User: What is this target, and where does the nanobody sit on it?

Target: LPPKLLLVSFDGFRADYLKNYEFPHLQNFIKEGVLVEHVKNVFITKTFPNHYSIVTGLYEESHGIVANSMYDAVTKKHFSDSNDKDPFWWNEAVPIWVTNQLQENRSSAAAMWPGTDVPIHDTISSYFMNYNSSVSFEERLNNITMWLNNSNPPVTFATLYWEEPDASGHKYGPEDKENMSRVLKKIDDLIGDLVQRLKMLGLWENLNVIITSDHGMTQCSQDRLINLDSCIDHSYYTLIDLSPVAAILPKINRTEVYNKLKNCSPHMNVYLKEDIPNRFYYQHNDRIQPIILVADEGWTIVLNESSQKLGDHGYDNSLPSMHPFLAAHGPAFHKGYKHSTINIVDIYPMMCHILGLKPHPNNGTFGHTKCLLVDQWCI

Starting nanobody: EVQLVESGGGVVQPGRSLRLSCAASGFTFSRYAMHWVRQAPGKGLEWIGNIYHSGSTYYNPSLKSLVTISRDDSTNTLYLQMNSLRAEDTAIYYCARDHWGEARTSFFDYWGKGTLVTVSS

A model of the two together, with the target as the first chain:
Amino acid sequence: LPPKLLLVSFDGFRADYLKNYEFPHLQNFIKEGVLVEHVKNVFITKTFPNHYSIVTGLYEESHGIVANSMYDAVTKKHFSDSNDKDPFWWNEAVPIWVTNQLQENRSSAAAMWPGTDVPIHDTISSYFMNYNSSVSFEERLNNITMWLNNSNPPVTFATLYWEEPDASGHKYGPEDKENMSRVLKKIDDLIGDLVQRLKMLGLWENLNVIITSDHGMTQCSQDRLINLDSCIDHSYYTLIDLSPVAAILPKINRTEVYNKLKNCSPHMNVYLKEDIPNRFYYQHNDRIQPIILVADEGWTIVLNESSQKLGDHGYDNSLPSMHPFLAAHGPAFHKGYKHSTINIVDIYPMMCHILGLKPHPNNGTFGHTKCLLVDQWCI
Amino acid sequence: EVQLVESGGGVVQPGRSLRLSCAASGFTFSRYAMHWVRQAPGKGLEWIGNIYHSGSTYYNPSLKSLVTISRDDSTNTLYLQMNSLRAEDTAIYYCARDHWGEARTSFFDYWGKGTLVTVSS
Repeated sequence: LPPKLLLVSFDGFRADYLKNYEFPHLQNFIKEGVLVEHVKNVFITKTFPNHYSIVTGLYEESHGIVANSMYDAVTKKHFSDSNDKDPFWWNEAVPIWVTNQLQENRSSAAAMWPGTDVPIHDTISSYFMNYNSSVSFEERLNNITMWLNNSNPPVTFATLYWEEPDASGHKYGPEDKENMSRVLKKIDDLIGDLVQRLKMLGLWENLNVIITSDHGMTQCSQDRLINLDSCIDHSYYTLIDLSPVAAILPKINRTEVYNKLKNCSPHMNVYLKEDIPNRFYYQHNDRIQPIILVADEGWTIVLNESSQKLGDHGYDNSLPSMHPFLAAHGPAFHKGYKHSTINIVDIYPMMCHILGLKPHPNNGTFGHTKCLLVDQWCI
Repeated sequence: EVQLVESGGGVVQPGRSLRLSCAASGFTFSRYAMHWVRQAPGKGLEWIGNIYHSGSTYYNPSLKSLVTISRDDSTNTLYLQMNSLRAEDTAIYYCARDHWGEARTSFFDYWGKGTLVTVSS
């Protein structure tokens, strides 16, 4: 009987929200399971790249989802939130739900996790929902629990994605305690409902549950704008992505574009692709543009206009504000154990271990997560 | 200030064609992907398609043969051509600006007020 795993993401759940706000339901979940206080995510600290890194164990340069906005100059294909279904973008890696459901007598199910409504290597999640932001958490949960409880072959790996607190973090900023407290209370209520539903359906005792996120959120301000149009004529380049990591495809000599940008703002780093810091692991993919601009935390790159965002993410992955957390509960996990830090790419080999799957080559280190697991000795 | 103003809606008979316009101001229109979205009475939002700054277009597969999106960067205008209209095409039609690098919170950062199209005999 293969073990079962439900992987849940609440988008944009910054690690320090746990200590700055009240989460009675999540804290009870943690008390009976494990907590990793900080997950060091991958650069750039954006939604699609980090969700794919969780399920592949790969840095963005290796799995090919290098941003939320991408352009391929050879095929002239565009990738964006509204245009994310072409397998071309996803096929540079094999996500865990594909590996799982190709095993004998196993299925995978998905409620809105990025990529699960795309046939990757001609394989789509056995049960899935097409992405639709207007579908309630309750409906997503009902589908996932129905599939976990009633499917043949059984669903052994399931994913569940929710857009908050990311949406509210962008709207209000993480420093807006009144609005964020209301938003985070609602999320805690959803976690309570999740646990209660699993208990009522008889799934709780034998299901491993991971609750995590892709990135955090930092405060933005109209006082912290970088006006790109003040530095360079837009006719010299094609803009592929804007903020906080701009992706620049030169129309003229790359060095000329670089020279026009390098002194644009003291609050922005300008990198030629080969000069991107090695610690980002963000260089060796053709989808990474020849020049990138990386704004300092809390700064917004704009095109001669104000910004609607009061919070943002995508910044340097060394920043604590960009880090999510991970909590887990189930037969594979210790009870009442707290761990300080793992890398987001470490989640994949841990999940493969729990499910008895052979991991594909990846960037994660199983040893970093073994202390979370009951079948492993910890130092 | 970013503004998007749709026009060209109205009552039209089934089987006819209609072209909607969206006038954009307050930003450099030529650098943004732009979208058309509609909402039929009592229904959720339905994405029609988009056009990138490159001129590349993508369409909802269910509507692909019925609609064409174009843009005129010299007049900052987005167009939606609809052919062979049916009663089910009755909806409020919105133009919207794509947001750079955002995912899964909202597809669009600015919306127009919409223009009503009623397909009725």

Advisor: The target is human ENPP4, a nucleotide-hydrolysing enzyme. The nanobody's CDR3 loop reaches toward target Thr47, Phe48 and Asn68, CDR2 lies along target His78 to Asn83, and CDR1 meets target Asp229 and His234. Numbering is sequential along each chain, not an antibody scheme. All structures and effects on binding here are computed, not measured.

User: In the nanobody, do histidine 99 to tyrosine and threonine 105 to glycine weaken or strengthen binding?

Advisor: Neither; predicted binding is steady, so the start remains the working design. Tyr99 gains packing against target Lys309, while Gly105 gives up packing against target Ala167. These CDR3 changes may cancel.

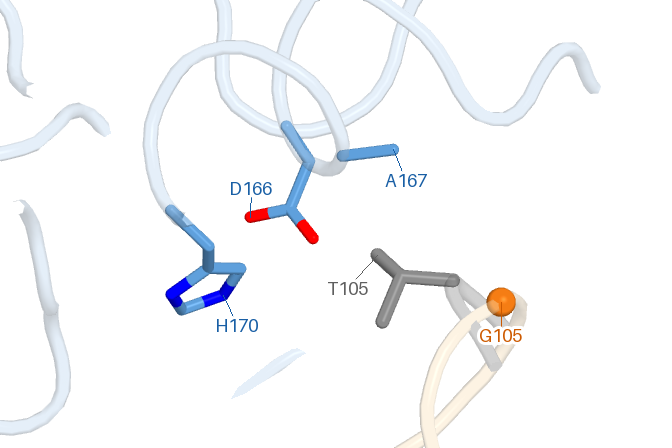
Threonine 105 to glycine (old side chain gray, new orange) beside target Asp166, Ala167 and His170 (blue). Each close-up shows one of several predicted models, with close polar atoms joined by dashes; a bond that most other predictions lack is treated as absent in the text.

User: Assume histidine 99 to tyrosine comes with alanine 103 to glycine. Is binding predicted to drop?

Advisor: No, it's predicted to rise slightly, and both edits are kept. Tyr99 again meets target Lys309, while Gly103 only grazes target Thr47, Phe48 and Asn68, where alanine packs. New CDR2 hydrogen bonds to target Ser82 and Lys76 may compensate.

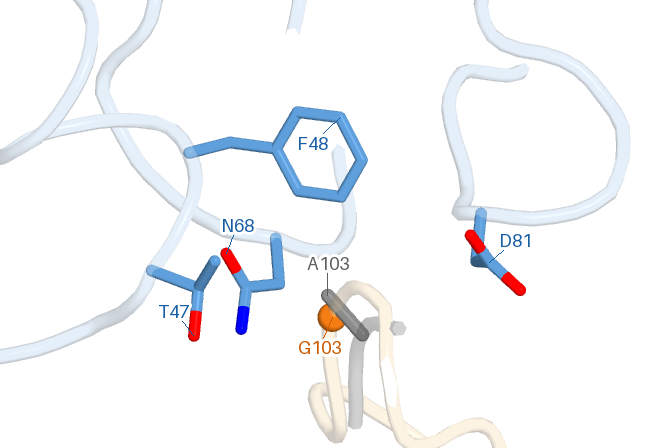
Alanine 103 to glycine beside target Thr47, Phe48, Asn68 and Asp81.

User: Would asparagine 50 to glutamate with glycine 103 to alanine mature affinity?

Advisor: No, predicted affinity stays flat, and neither is kept. Ala103 restores its packing, and Glu50 in CDR2 hydrogen-bonds to target Ser82 as asparagine does, but binder Ser56 and Ser106 lose hydrogen bonds.

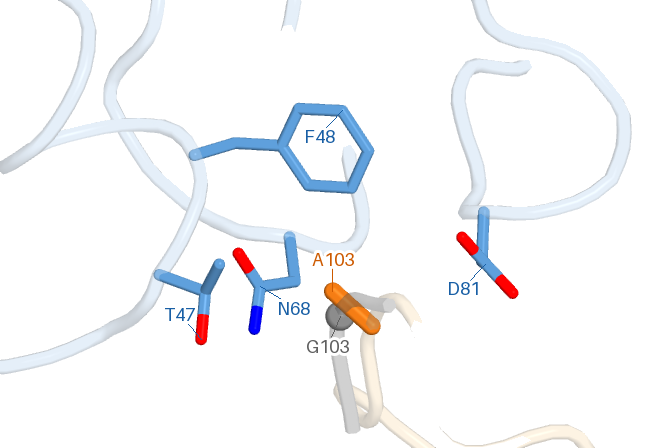
Glycine 103 to alanine beside target Thr47, Phe48, Asn68 and Asp81.

User: Is asparagine 50 to serine with glycine 103 to alanine bad news?

Advisor: No, predicted binding rises slightly, and both join the working design. Ser50 loses the bond to target Ser82, Ala103 packs again, and binder His53 reaches target Tyr71. Only position 50 differs from the previous step, so serine seems to fit a little better than the longer, charged glutamate.

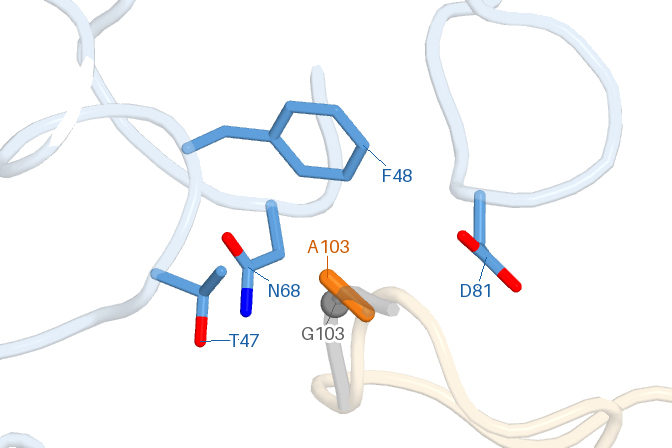
Glycine 103 to alanine beside target Thr47, Phe48, Asn68 and Asp81.

User: Do serine 50 to asparagine and aspartate 98 to glutamine help or hurt?

Advisor: Neither, by prediction, so the working design stands. Asn50 gains hydrogen bonds to target Ser82 and Asn83, perhaps offset by lost contacts elsewhere, including target Tyr71 and Lys76. Position 98 stays peripheral.

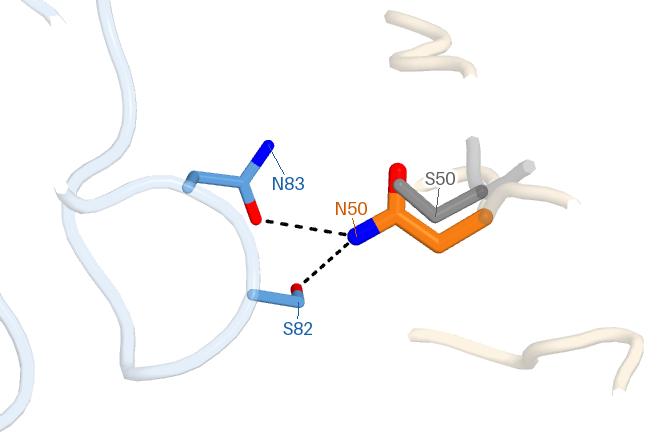
Serine 50 to asparagine beside target Ser82 and Asn83.

User: Do serine 50 to asparagine and arginine 97 to lysine weaken or strengthen binding?

Advisor: They weaken predicted binding and are dropped. Asn50 bonds to target Ser82, but Lys97, at the base of CDR3, loses arginine's salt bridge to target Glu305. That is the likelier cause: lysine keeps the charge but has less reach.

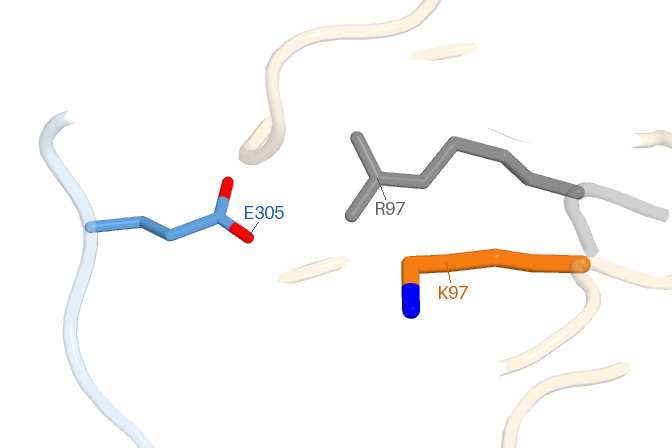
Arginine 97 to lysine beside target Glu305.

User: Assume arginine 31 to lysine and serine 50 to asparagine. Is binding predicted to drop?

Advisor: Yes, it's predicted to drop, so neither stays. Asn50 again bonds to target Ser82. In CDR1, Lys31 still contacts target His234, Tyr237 and Leu303 but lacks the salt bridge to target Asp229, suggesting that arginine's broad guanidinium group matters.

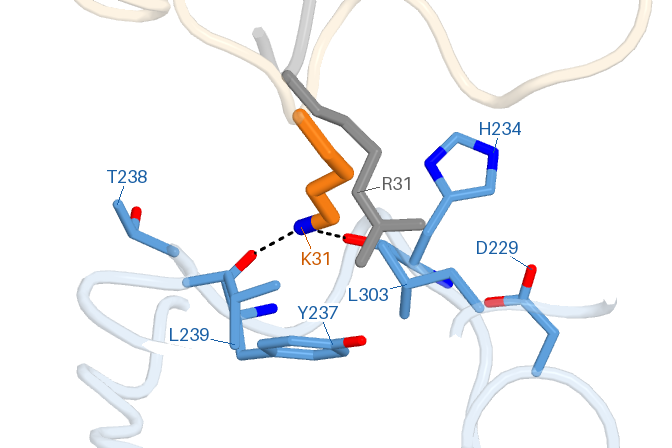
Arginine 31 to lysine beside target Asp229, His234, Tyr237 and Leu303.

User: Would alanine 33 to tryptophan, serine 50 to asparagine and arginine 97 to lysine mature affinity?

Advisor: No, predicted affinity stays flat, and none is kept. The bridge to target Glu305 is lost again, but Trp33 reaches target Ser80, which alanine does not. The other two edits fare worse without it, so the large ring appears to compensate.

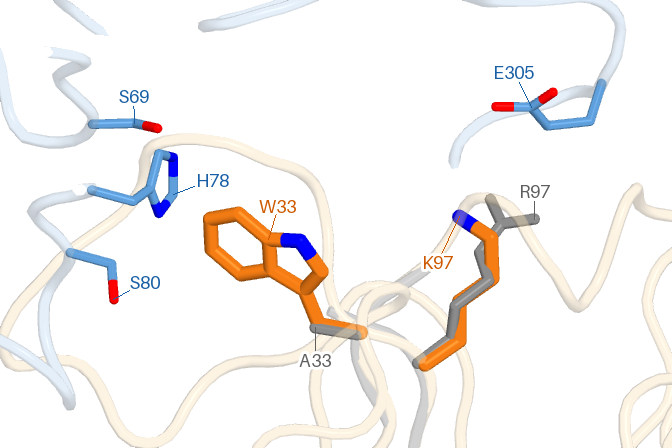
Alanine 33 to tryptophan and arginine 97 to lysine near target Ser80 and Glu305, with the old binder overlaid on the new pose.

User: Is serine 50 to asparagine with alanine 103 to proline bad news?

Advisor: Yes, predicted binding suffers, and both are discarded. Asn50 only brushes target Ser82, while Pro103 keeps alanine's partners and adds target Asp81. Those contacts don't explain the drop; proline may constrain the loop unfavorably.

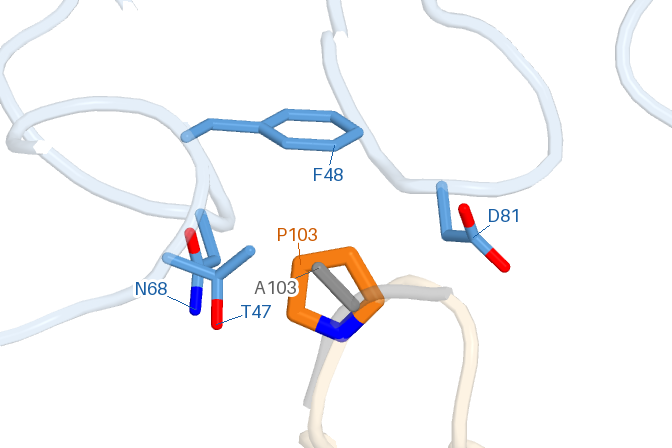
Alanine 103 to proline beside target Thr47, Phe48, Asn68 and Asp81.

User: Take serine 50 to asparagine, histidine 53 to proline, serine 54 to threonine, glycine 55 to aspartate and aspartate 98 to histidine. Help or hurt?

Advisor: They help predicted binding, and all carry forward. Binder Asn50 and Tyr52 gain hydrogen bonds to target Asn83. Pro53 loses histidine's packing, Thr54 keeps the bond to target His78, and Asp55 and His98 make little or no contact. The same new bonds appear in an earlier neutral step, so the cause is unclear.

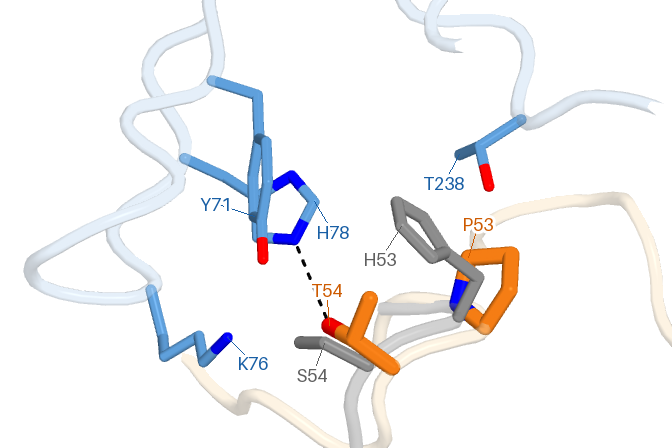
Serine 54 to threonine and histidine 53 to proline near target Tyr71, His78 and Thr238.

User: Do serine 56 to glutamate, arginine 97 to lysine, tyrosine 99 to tryptophan and alanine 103 to tyrosine weaken or strengthen binding?

Advisor: They weaken predicted binding, so the working design stands. Glu56 trades a hydrogen bond for packing, and Trp99 adds target Ser306, but Lys97 loses the salt bridge. Tyr103 lies against target Asp166, Ala167 and His170, perhaps because it is too large for alanine's niche.

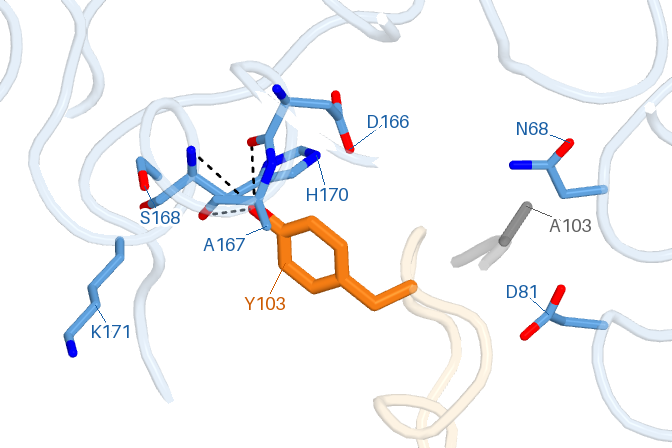
Alanine 103 to tyrosine near target Asn68, Asp166, Ala167 and His170.

User: Assume serine 30 to histidine and proline 53 to histidine. Is binding predicted to drop?

Advisor: No, it's predicted to stay level, and neither is kept. His30 newly meets target His234, and His53 bonds to the backbone of target Leu239. Losses elsewhere, including binder Gly101's bond to target Lys46, may balance these gains.

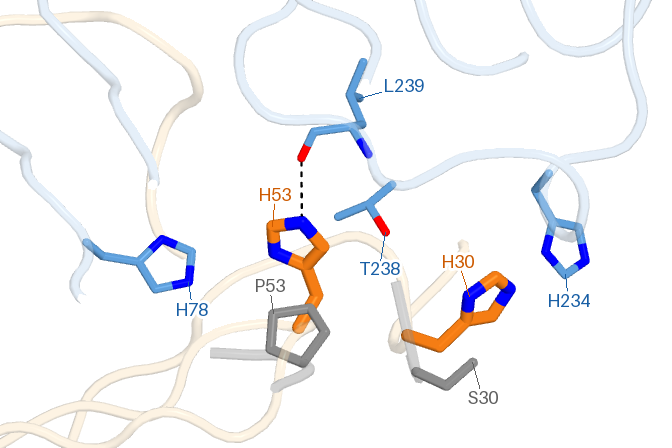
Proline 53 to histidine and serine 30 to histidine near target His78, His234 and Leu239.

User: Would proline 53 to histidine, threonine 54 to aspartate, tyrosine 99 to isoleucine, alanine 103 to serine and phenylalanine 107 to alanine mature affinity?

Advisor: Yes, predicted affinity improves slightly, and all are kept. Asp54 preserves the bond to target His78, Ile99 leaves target Lys309, and His53, Ser103 and Ala107 make only glancing contact. Binder Trp100 gains target Ile240, and binder Arg104 gains target Met112 and Pro114, so CDR3 may settle better.

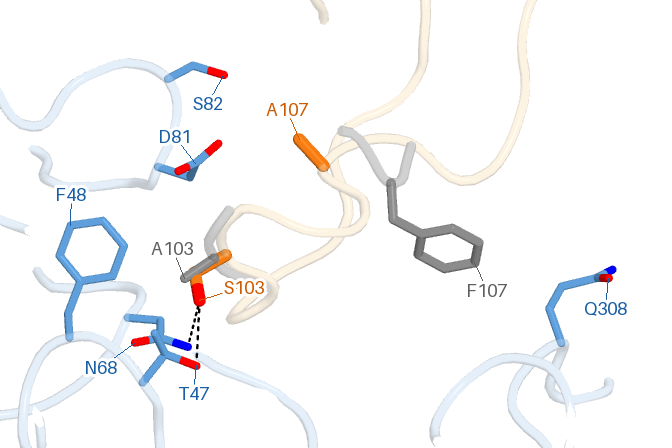
Alanine 103 to serine and phenylalanine 107 to alanine near target Thr47, Asn68, Asp81 and Ser82.

User: Are tyrosine 58 to methionine, threonine 105 to tryptophan and alanine 107 to arginine bad news?

Advisor: Yes, predicted binding suffers greatly, and none stays. Met58 loses tyrosine's packing and hydrogen bond with target His78. Trp105 reaches target His170 and Arg107 presses against target Asp81 and Ser82, but binder Arg104 loses its salt bridge to target Asp84. Either loss could matter.

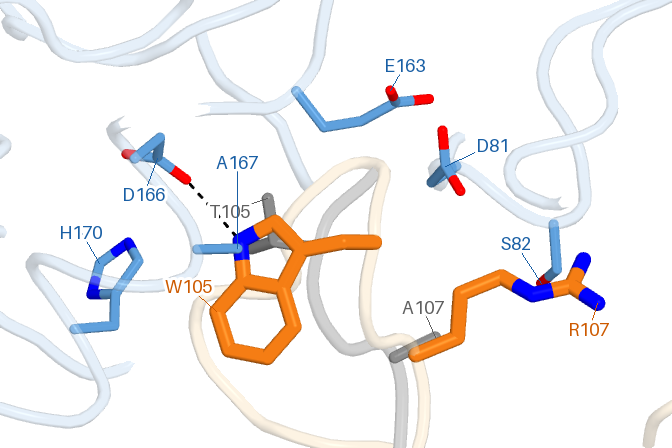
Threonine 105 to tryptophan and alanine 107 to arginine near target Asp81, Ser82, Ala167 and His170.

User: Do histidine 53 to tyrosine, serine 56 to glutamate and serine 103 to alanine help or hurt?

Advisor: They help predicted binding and enter the working design. Light contacts become packing: Tyr53 against target His78 and Thr238, Glu56 against target His78, and Ala103 against target Thr47, Phe48 and Asn68. A closer fit plausibly explains the gain, though no edit is isolated.

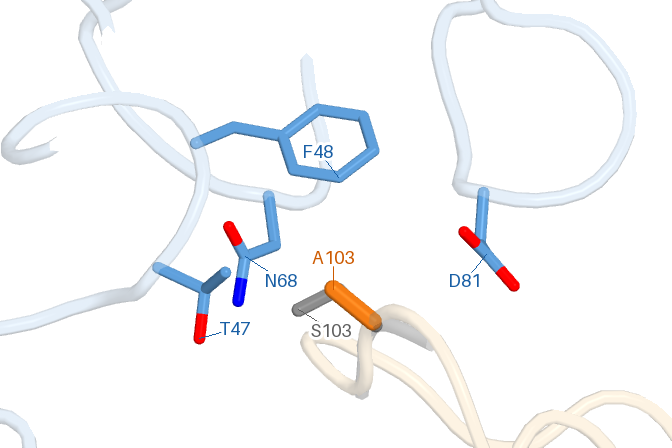
Serine 103 to alanine beside target Thr47, Phe48, Asn68 and Asp81.

User: Do tyrosine 53 to glutamate and serine 106 to proline weaken or strengthen binding?

Advisor: Neither; predicted binding is steady, and they aren't kept. Glu53 loses the ring's packing, and position 106 has no lasting contact either way. Tyr53 may therefore be dispensable, unless proline compensates.

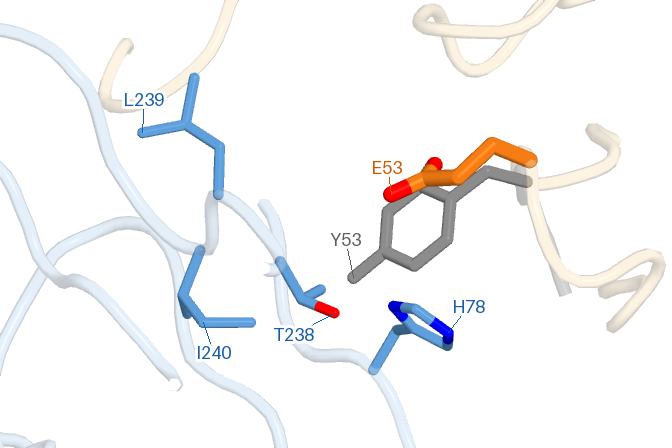
Tyrosine 53 to glutamate beside target His78, Thr238 and Leu239.

User: Assume threonine 105 to tyrosine alone. Is binding predicted to drop?

Advisor: No, it's predicted to stay level, so threonine remains. Threonine only skims target Ala167, while tyrosine rests against it and target His170, apparently without net benefit.

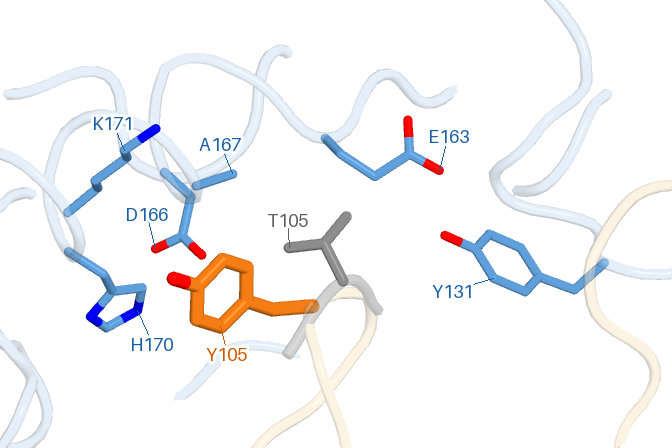
Threonine 105 to tyrosine near target Glu163, Ala167 and His170.

User: Would histidine 98 to glutamine mature affinity?

Advisor: No, predicted affinity stays flat, and histidine remains. Both side chains merely brush target Ser80, consistent with a peripheral position.

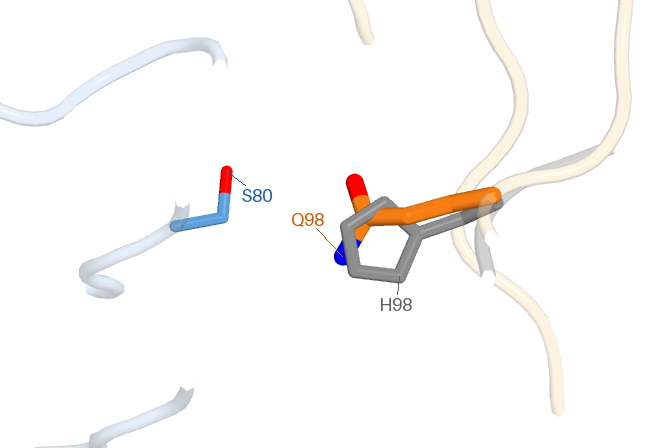
Histidine 98 to glutamine beside target Ser80.

User: Which design comes out best?

Advisor: The working design, which differs from the start by Tyr53, Asp54, Asp55, Glu56, His98, Ile99 and Ala107. It is predicted to bind far better, with a confidently modelled interface.

Final nanobody: EVQLVESGGGVVQPGRSLRLSCAASGFTFSRYAMHWVRQAPGKGLEWIGNIYYDDETYYNPSLKSLVTISRDDSTNTLYLQMNSLRAEDTAIYYCARHIWGEARTSAFDYWGKGTLVTVSS

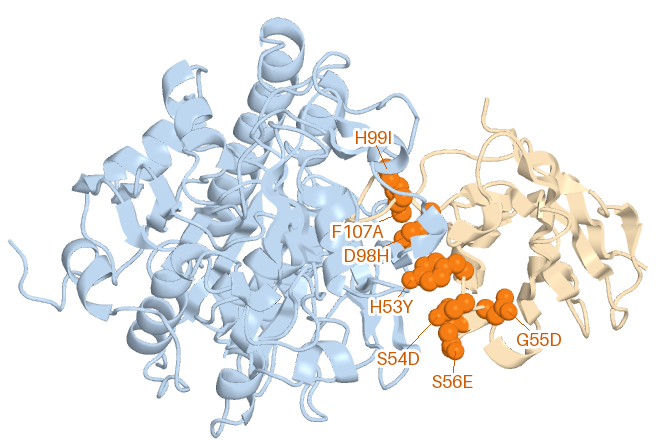
The final complex, with the target pale blue, the binder pale orange and side chains that differ from the start as orange spheres.

User: What does this target want from a binder?

Advisor: The predictions favor arginines at binder positions 31 and 97, pairing with target Asp229 and Glu305. In CDR2, they favor packing around target His78, supplied by Tyr52, Tyr53, Glu56 and Tyr58, with a hydrogen-bonding side chain at 54.

In CDR3, Trp100 lies against target Leu239 and Leu242, Gly101's backbone bonds to target Lys46 and Asn68, Glu102 pairs with target Lys309, and Arg104 bridges target Asp81 and Asp84. These go unedited, so their importance is inferred from contacts. Binder position 103 suits a small residue, with alanine packing more fully than glycine or serine.

The predictions argue against lysine at 31 or 97, proline or tyrosine at 103, and the combination of Met58, Trp105 and Arg107, although each comes from a step with several edits. They favor preserving the salt bridges and close fit over simply adding bulk.